Client: The target is a co-chaperone DjlA N-terminal domain-containing protein from Bacteroidales: MNVILSKQEKYAIVSVLIKIMEADGIIDPHEVEFLDGVLVDLNISEQEMEIIQEYDLGQDIAIIKQLSNEKMNAAKELFIKMAKCDGYADPRELQIISSLA

The starting design is a 90-residue minibinder: SGEFTPLIIRFEAEKVVREFERLKADAESGSGELTNAEFVERARHLQRKAKSLLAVAIGRAPDAPEVKAMQRTFAEIDRQLTVLIRQMQQ

This is the structural model for those sequences.
Amino acid sequence: MNVILSKQEKYAIVSVLIKIMEADGIIDPHEVEFLDGVLVDLNISEQEMEIIQEYDLGQDIAIIKQLSNEKMNAAKELFIKMAKCDGYADPRELQIISSLA
Amino acid sequence: SGEFTPLIIRFEAEKVVREFERLKADAESGSGELTNAEFVERARHLQRKAKSLLAVAIGRAPDAPEVKAMQRTFAEIDRQLTVLIRQMQQ
Repeated sequence: MNVILSKQEKYAIVSVLIKIMEADGIIDPHEVEFLDGVLVDLNISEQEMEIIQEYDLGQDIAIIKQLSNEKMNAAKELFIKMAKCDGYADPRELQIISSLA
Repeated sequence: SGEFTPLIIRFEAEKVVREFERLKADAESGSGELTNAEFVERARHLQRKAKSLLAVAIGRAPDAPEVKAMQRTFAEIDRQLTVLIRQMQQ
């Protein structure tokens, strides 16, 4: 990620990635590995993860829709990469991503 | 060591336990907010999540005491959810 994000922006993006991972009720090992890498890259602590878990999708959408074009493009790239981790995008994952447009 | 468990796996496992407790409380209250169909859908979703999450944890650290404890806990959750699902479908 080559953009600087506020705390609320980071939390909303991670929250969406988790929701994408959970969307069909199947946790995929490639999704876990990808998300773990994002947590390291964004320097998300255990305490911050507790905050992120309280974000609902409505709150996530509200924050993400206010992103600049540069930040929005970077976020969408992450969401698409998460959805493609197993080689195929699940319709439930795509529905979450489309709700952010 | 075999005790390593990624942060995301720990938090997802805690969410499985919390969601199970919410579903169990709803079933026991008699005035729960979920219809039987809604309960069954959420319970089955949770069973799939628990099963797949455990498989990921075992694949990463099969000998970790934390993973072995997760296996026992998730087996009990799955058993109880199966019973509750059948009750909601009768």

Where do they meet?

Consultant: The structures and binding effects here are all computed predictions rather than measurements. Binder helix 1 lies across a hydrophobic target patch including M21, V32, L35 and M49, bordered by acidic E22, D36 and E46. Binder helix 2 follows the target loop containing G25, I26 and I27.

Client: Binder E12 rests against target M21 and E22, close to the latter's negative charge. What does E12K do?

Consultant: Predicted binding is sharply reduced, and the complex can no longer be modelled with confidence. Lysine beside an acid looks attractive, so simple charge pairing does not explain this. The starting design stays.

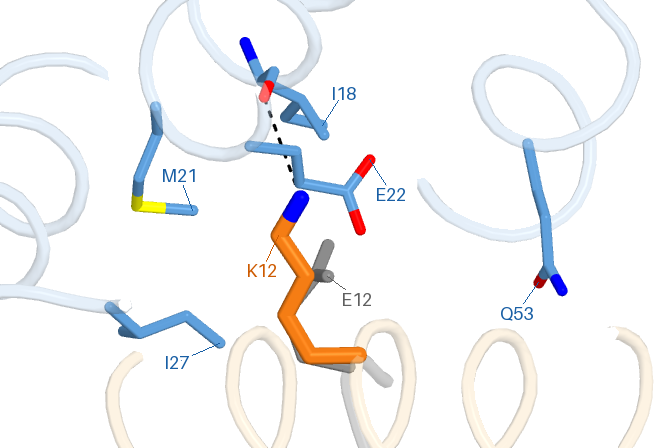
E12K, with the old side chain gray, the new one orange, and target I18, M21, E22, I27 and Q53 blue. Here and below, any dashes link polar atoms that lie close in one sampled model; the text counts only contacts that most of the models share.

Client: Binder H45 touches target G25 and hydrogen-bonds to the backbone of E22 and G25. How does H45F fare?

Consultant: Predicted affinity rises, making this the current lead. F45 gives up those hydrogen bonds and lies against target A23, D24 and G25. A flat, nonpolar ring probably covers this turn better.

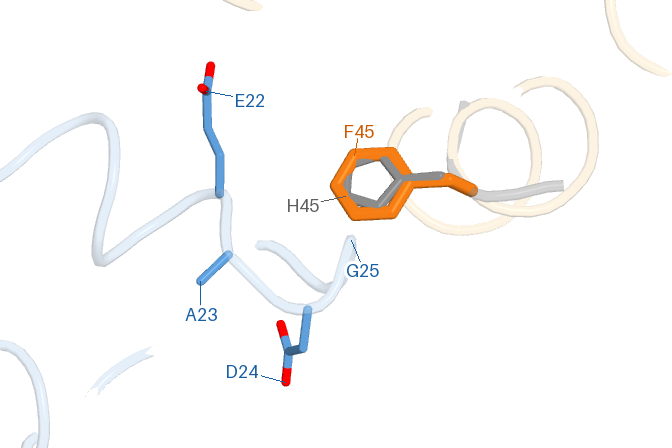
H45F beside target E22, A23, D24 and G25.

Client: What about T5I+L7M in helix 1? Binder T5 has no stable contact, and L7 touches target E46.

Consultant: Predicted binding is improved, and both swaps carry forward. I5 finds no lasting partner, while M7 reaches target L39, I44, S45, E46 and M49. Flexible methionine may fill that patch better, though neither swap is tested alone.

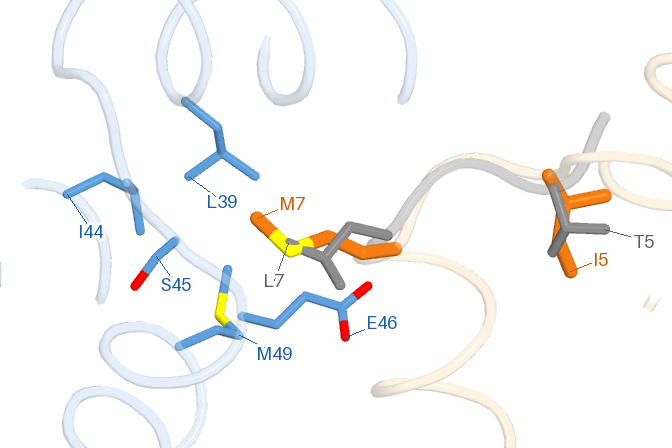
T5I+L7M with target L39, I44, S45, E46 and M49.

Client: Binder T82, in helix 3, makes no regular contact with the target. Does T82D matter?

Consultant: Predicted binding is essentially unchanged, presumably because the aspartate also stays out of the interface. The swap is not kept.

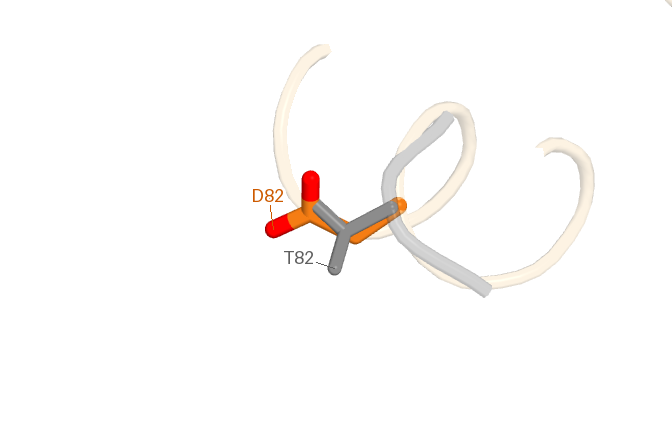
T82D, with no target residue near enough to draw.

Client: In binder helix 2, R48 sits near the like-charged target R92, and V56 touches target I27, P29 and V32. What of R48W+V56I?

Consultant: The pair is expected to hurt and is dropped. W48 only grazes target G25, and I56 loses V32. Binder F45 also loses target A23, and binder K49 its packing against G25. The added bulk may unsettle helix 2, outweighing any relief from repulsion.

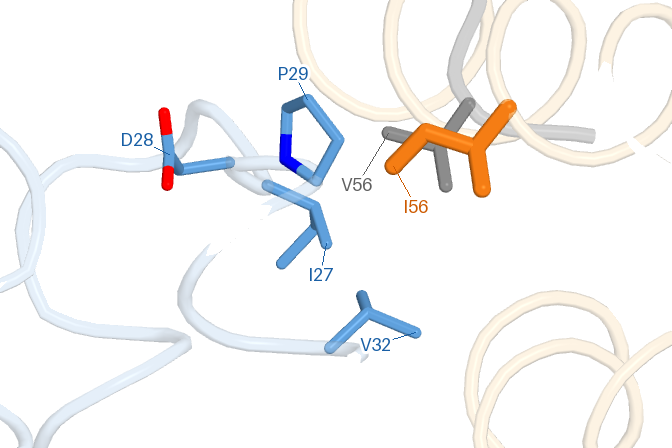
V56I with target I27, D28, P29 and V32.

Client: And E14R, where the helix 1 glutamate has no consistent target partner?

Consultant: Predicted affinity stays about level, so the current lead stands. R14 forms a salt bridge with target E50, but such a pair at the rim may gain little over contact with water.

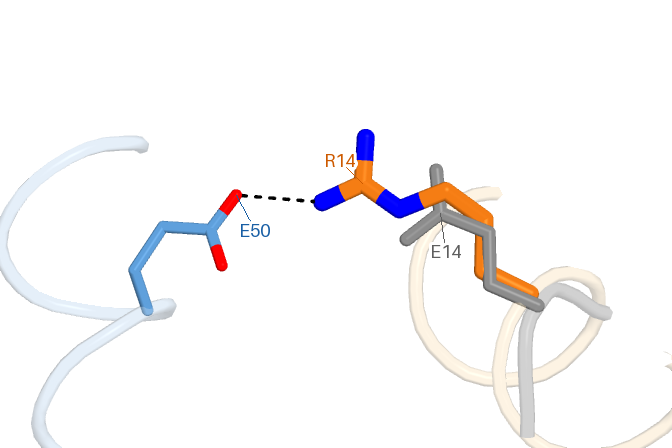
E14R and target E50.

Client: Binder I9 touches target V32, and E12 lies against target M21 and E22. How does I9L+E12D compare?

Consultant: It is inferior by the score and is set aside. L9 keeps V32, whereas D12 loses its packing yet remains near E22. The shorter acid plausibly keeps the repulsion without the compensating contact, although I9L may contribute.

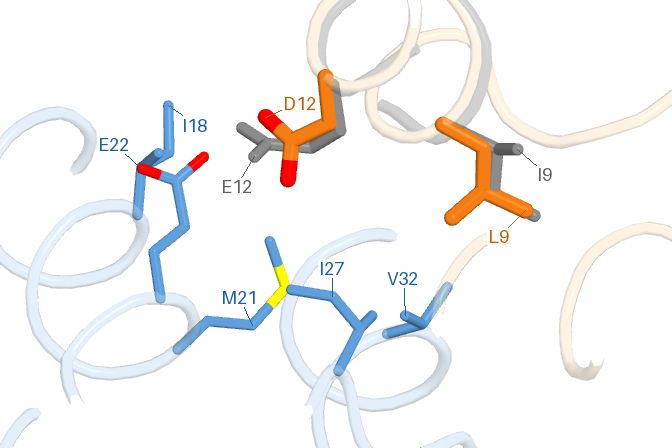
I9L+E12D with target I18, M21, E22, I27 and V32.

Client: What happens with I8L+E12G? Binder I8 contacts target I18, M21 and L35, alongside E12 on M21 and E22.

Consultant: Predicted binding is about the same, and neither swap is kept. L8 touches target L35 and L39, while G12 has no stable partner. The backbone of binder G2, E3 and F4 gains hydrogen bonds to target D36, as binder P6 and M7 lose some packing. Gains and losses may cancel.

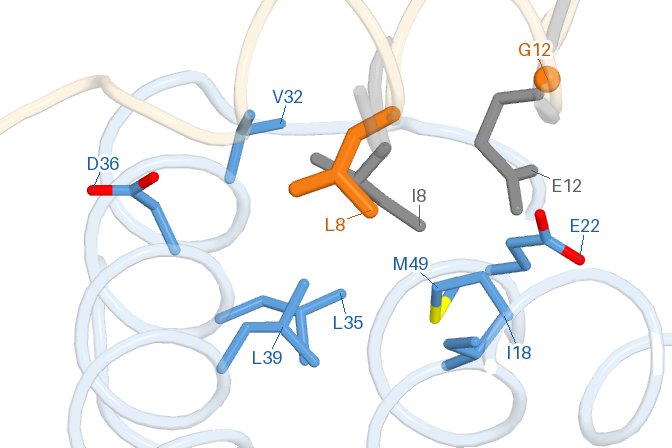
I8L+E12G among target residues including I18, E22, L35, D36 and L39.

Client: Binder F4 opens helix 1 and has no persistent contact in the current lead. What does F4N give?

Consultant: There is little change in predicted affinity, and phenylalanine stays. N4 is equally unengaged, which suggests the side chain contributes little in this arrangement.

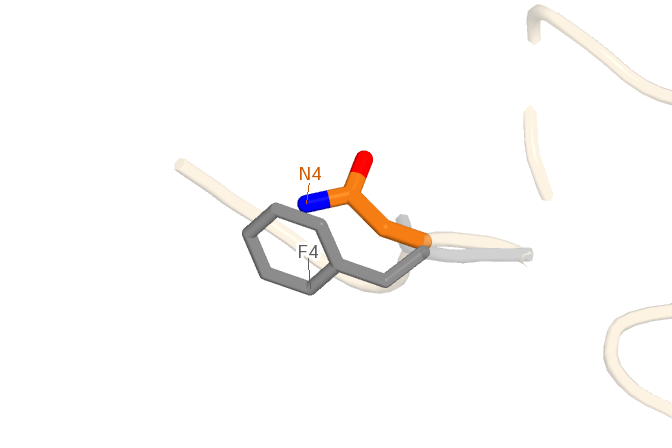
F4N, with no target residue within drawing range.

Client: Binder P6 touches target D36, F45 covers target A23 to G25, and V56 meets target I27, P29 and V32. What about P6D+F45R+V56F?

Consultant: Predicted affinity falls, so the current lead holds. D6 loses its contact and F56 loses I27. R45 hydrogen-bonds to the backbone of target E22 and A23 but brings positive charge near target R92. That repulsion and poorer packing may outweigh the backbone bonds to D36, which appear here too.

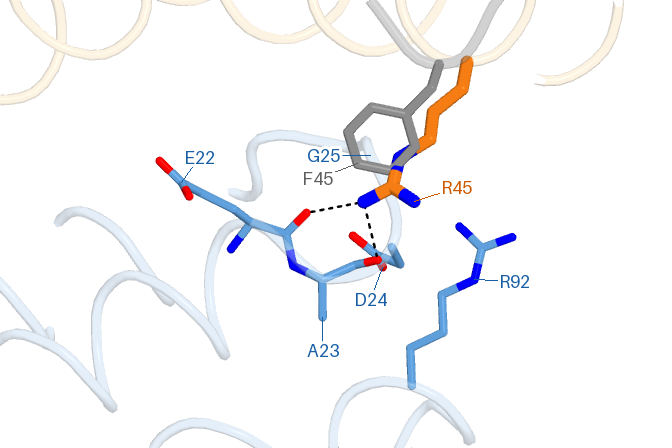
F45R with target E22, A23, D24, G25 and R92.

Client: Consider E12K+K15L+R48E. Binder E12 touches target M21 and E22, K15 bonds to target E22 and Q53, and R48 is near target R92.

Consultant: This variant is expected to hurt badly and is discarded. No reliable bound arrangement emerges. E12K alone has that effect on the starting design, so it may suffice here, and the other swaps cannot be judged separately.

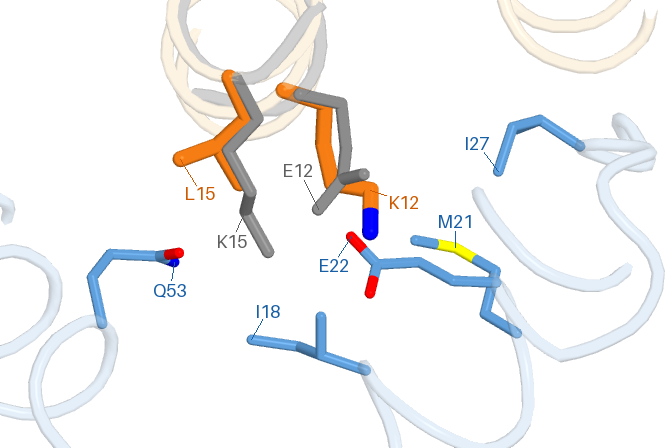
E12K+K15L laid onto the earlier design's pose, with target I18, M21, E22, I27 and Q53.

Client: How about I9Y+S52L+L53E? Binder I9 touches target V32, S52 sits against target I26 and I27 and bonds to the I27 backbone, and L53 also touches I27.

Consultant: Predicted binding is greatly reduced, and nothing carries forward. Y9 adds a hydrogen bond to target E33, but L52 keeps only I26, and E53 puts a charge against nonpolar I27. Binder F45 also loses target A23 and D24. A poorer fit along the loop is the likely cause.

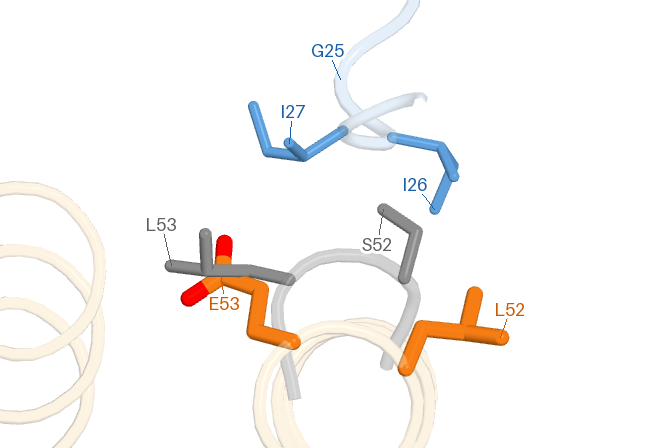
S52L+L53E beside target G25, I26 and I27.

Client: Binder K15 salt-bridges to target E22 and bonds to Q53, while S52 holds the target's I27 backbone. What does K15Y+S52F do?

Consultant: It is far inferior by the score, leaving the current lead in place. Y15 has no lasting contact, and F52 touches I26 and I27 without the hydrogen bond. Binder R18 picks up target Q53, but that apparently cannot replace the lost polar anchors.

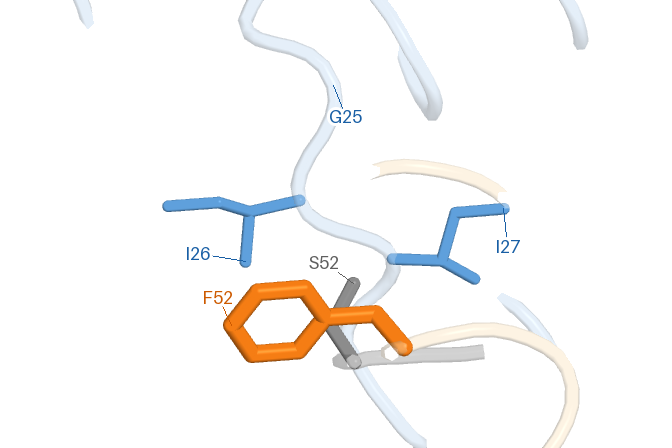
S52F against target G25, I26 and I27.

Client: What of P6D+M7L+F11L? Binder P6 touches target D36, M7 spans target L39, I44 to E46 and M49, and F11 meets target M49, E50 and Q53.

Consultant: The combination is expected to help and becomes the current lead. Each swapped residue touches less: D6 has no stable partner, L7 keeps E46 and M49, and L11 keeps M49 and Q53. However, the backbone of binder G2, E3 and F4 bonds to target D36. F4 now nestles against target L39, V40 and I44, and binder I5 against target V32. This reseating may explain the gain, though the D36 bonds also occur in variants that do not improve, and no single swap can take credit.

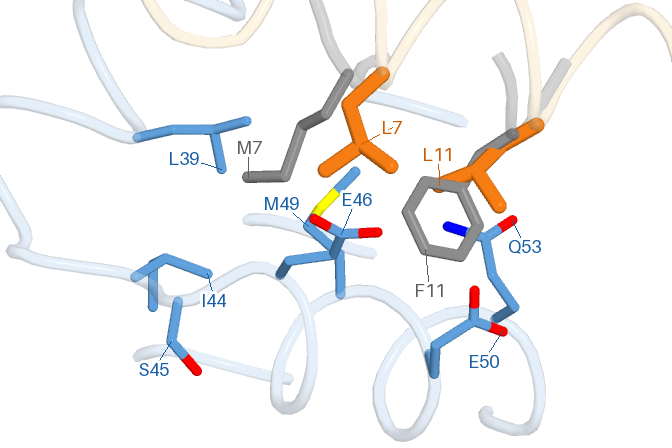
M7L+F11L with target L39, I44, S45, E46, M49, E50 and Q53.

Client: With binder F4 on target D36, L39, V40 and I44, and L7 on target E46 and M49, how does F4Y+L7V fare?

Consultant: Predicted binding is reduced, and the pair is dropped. Y4 disengages, V7 keeps only E46, and the backbone bonds to D36 vanish. The added hydroxyl may suit the hydrophobic patch poorly, or the shorter valine may give too little support.

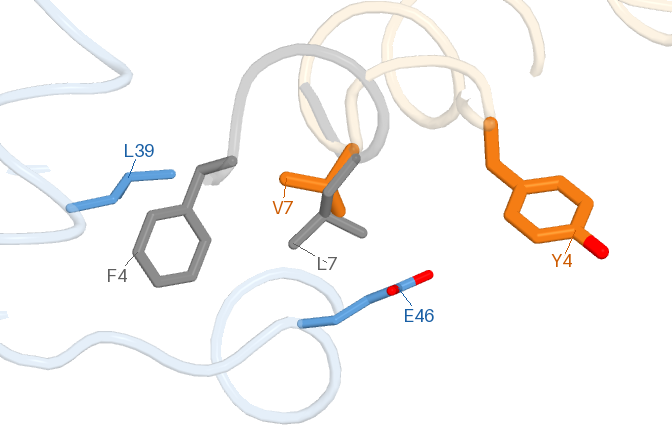
F4Y+L7V near target L39 and E46, with the old binder laid onto the new pose.

Client: And F4V+R48Q+L53I? Binder F4 occupies that same patch, R48 touches target I26 near R92, and L53 touches target I27.

Consultant: Predicted affinity falls steeply, so none is kept. Q48 retains I26 and bonds to the target D24 backbone, and I53 retains I27. V4, though, loses its contacts, and the D36 bonds go too. Valine may be too small to hold that end down, but the other swaps could share the blame.

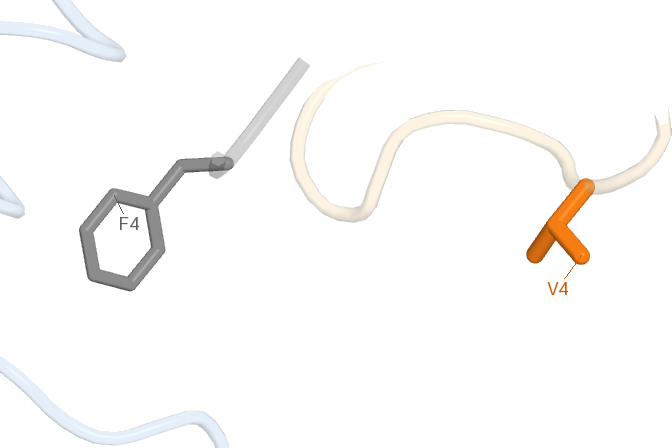
F4V, with the old binder laid onto the new pose and no target residue close enough to show.

Client: Binder L53 contacts just target I27. What does L53Y do alone?

Consultant: It is expected to hurt severely, and leucine stays. Y53 keeps I27, reaches target M21 and hydrogen-bonds to E22. Meanwhile binder E12 loses its packing on M21 and E22, and binder K49 its packing on target G25. The large ring seems to win contacts by displacing its neighbours.

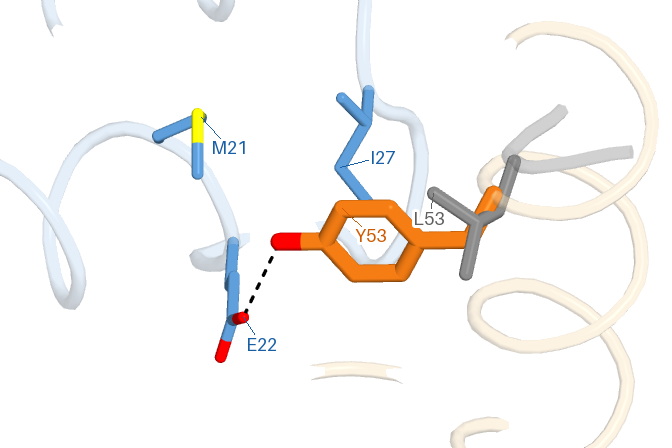
L53Y with target M21, E22 and I27.

Client: Binder I5 touches target V32 and D36, and S52 fits against target I26 and I27 with its backbone-directed hydrogen bond. What about I5T+S52D?

Consultant: Predicted binding is much reduced, and the variant is rejected. Its placement is too uncertain to read contacts from. Charged aspartate cannot donate serine's hydrogen bond, and threonine offers less nonpolar surface, so either could matter.

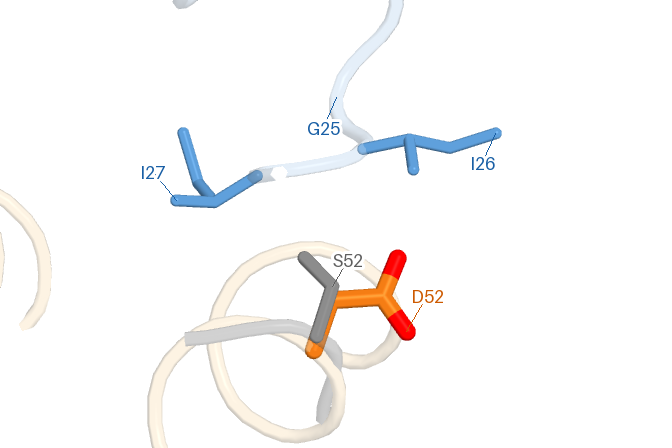
S52D beside target G25, I26 and I27.

Client: Which design comes out best overall?

Consultant: The one carrying T5I+P6D+F11L+H45F, with position 7 back at leucine. Its predicted binding is greatly improved over the start, and its interface is modelled confidently.

Its sequence is: SGEFIDLIIRLEAEKVVREFERLKADAESGSGELTNAEFVERARFLQRKAKSLLAVAIGRAPDAPEVKAMQRTFAEIDRQLTVLIRQMQQ

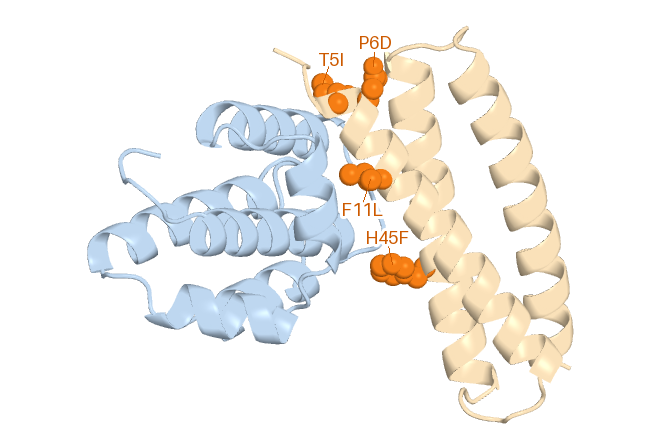
The final complex, with the target pale blue, the binder pale orange, and side chains that differ from the start as orange spheres.

Client: So what does this target want from a binder?

Consultant: On binder helix 1, the predictions favor nonpolar side chains: F4 against target L39, V40 and I44, I5 and I8 around target V32, and leucines 7 and 11 on target M49. Binder F4 engages when the neighbouring backbone settles onto target D36 in the best design, so a position that looks idle can matter later. Binder K15 supplies a positive partner for target E22.

On binder helix 2, they favor phenylalanine at 45 over the target's A23 to G25 turn, and moderately sized hydrophobic residues, L53 and V56, around target I27. Binder K49 pairs with target E22, and small S52 bonds to the target's I27 backbone. Every variant replacing that serine does far worse, though each includes other swaps.

The predictions argue against lysine at binder position 12 and tyrosine at 53. Less directly, they discourage replacing binder K15 or an engaged F4, shortening E12 to aspartate, and enlarging V56. They favor preserving the close fit of both helices over adding a contact or charge pair that disturbs it.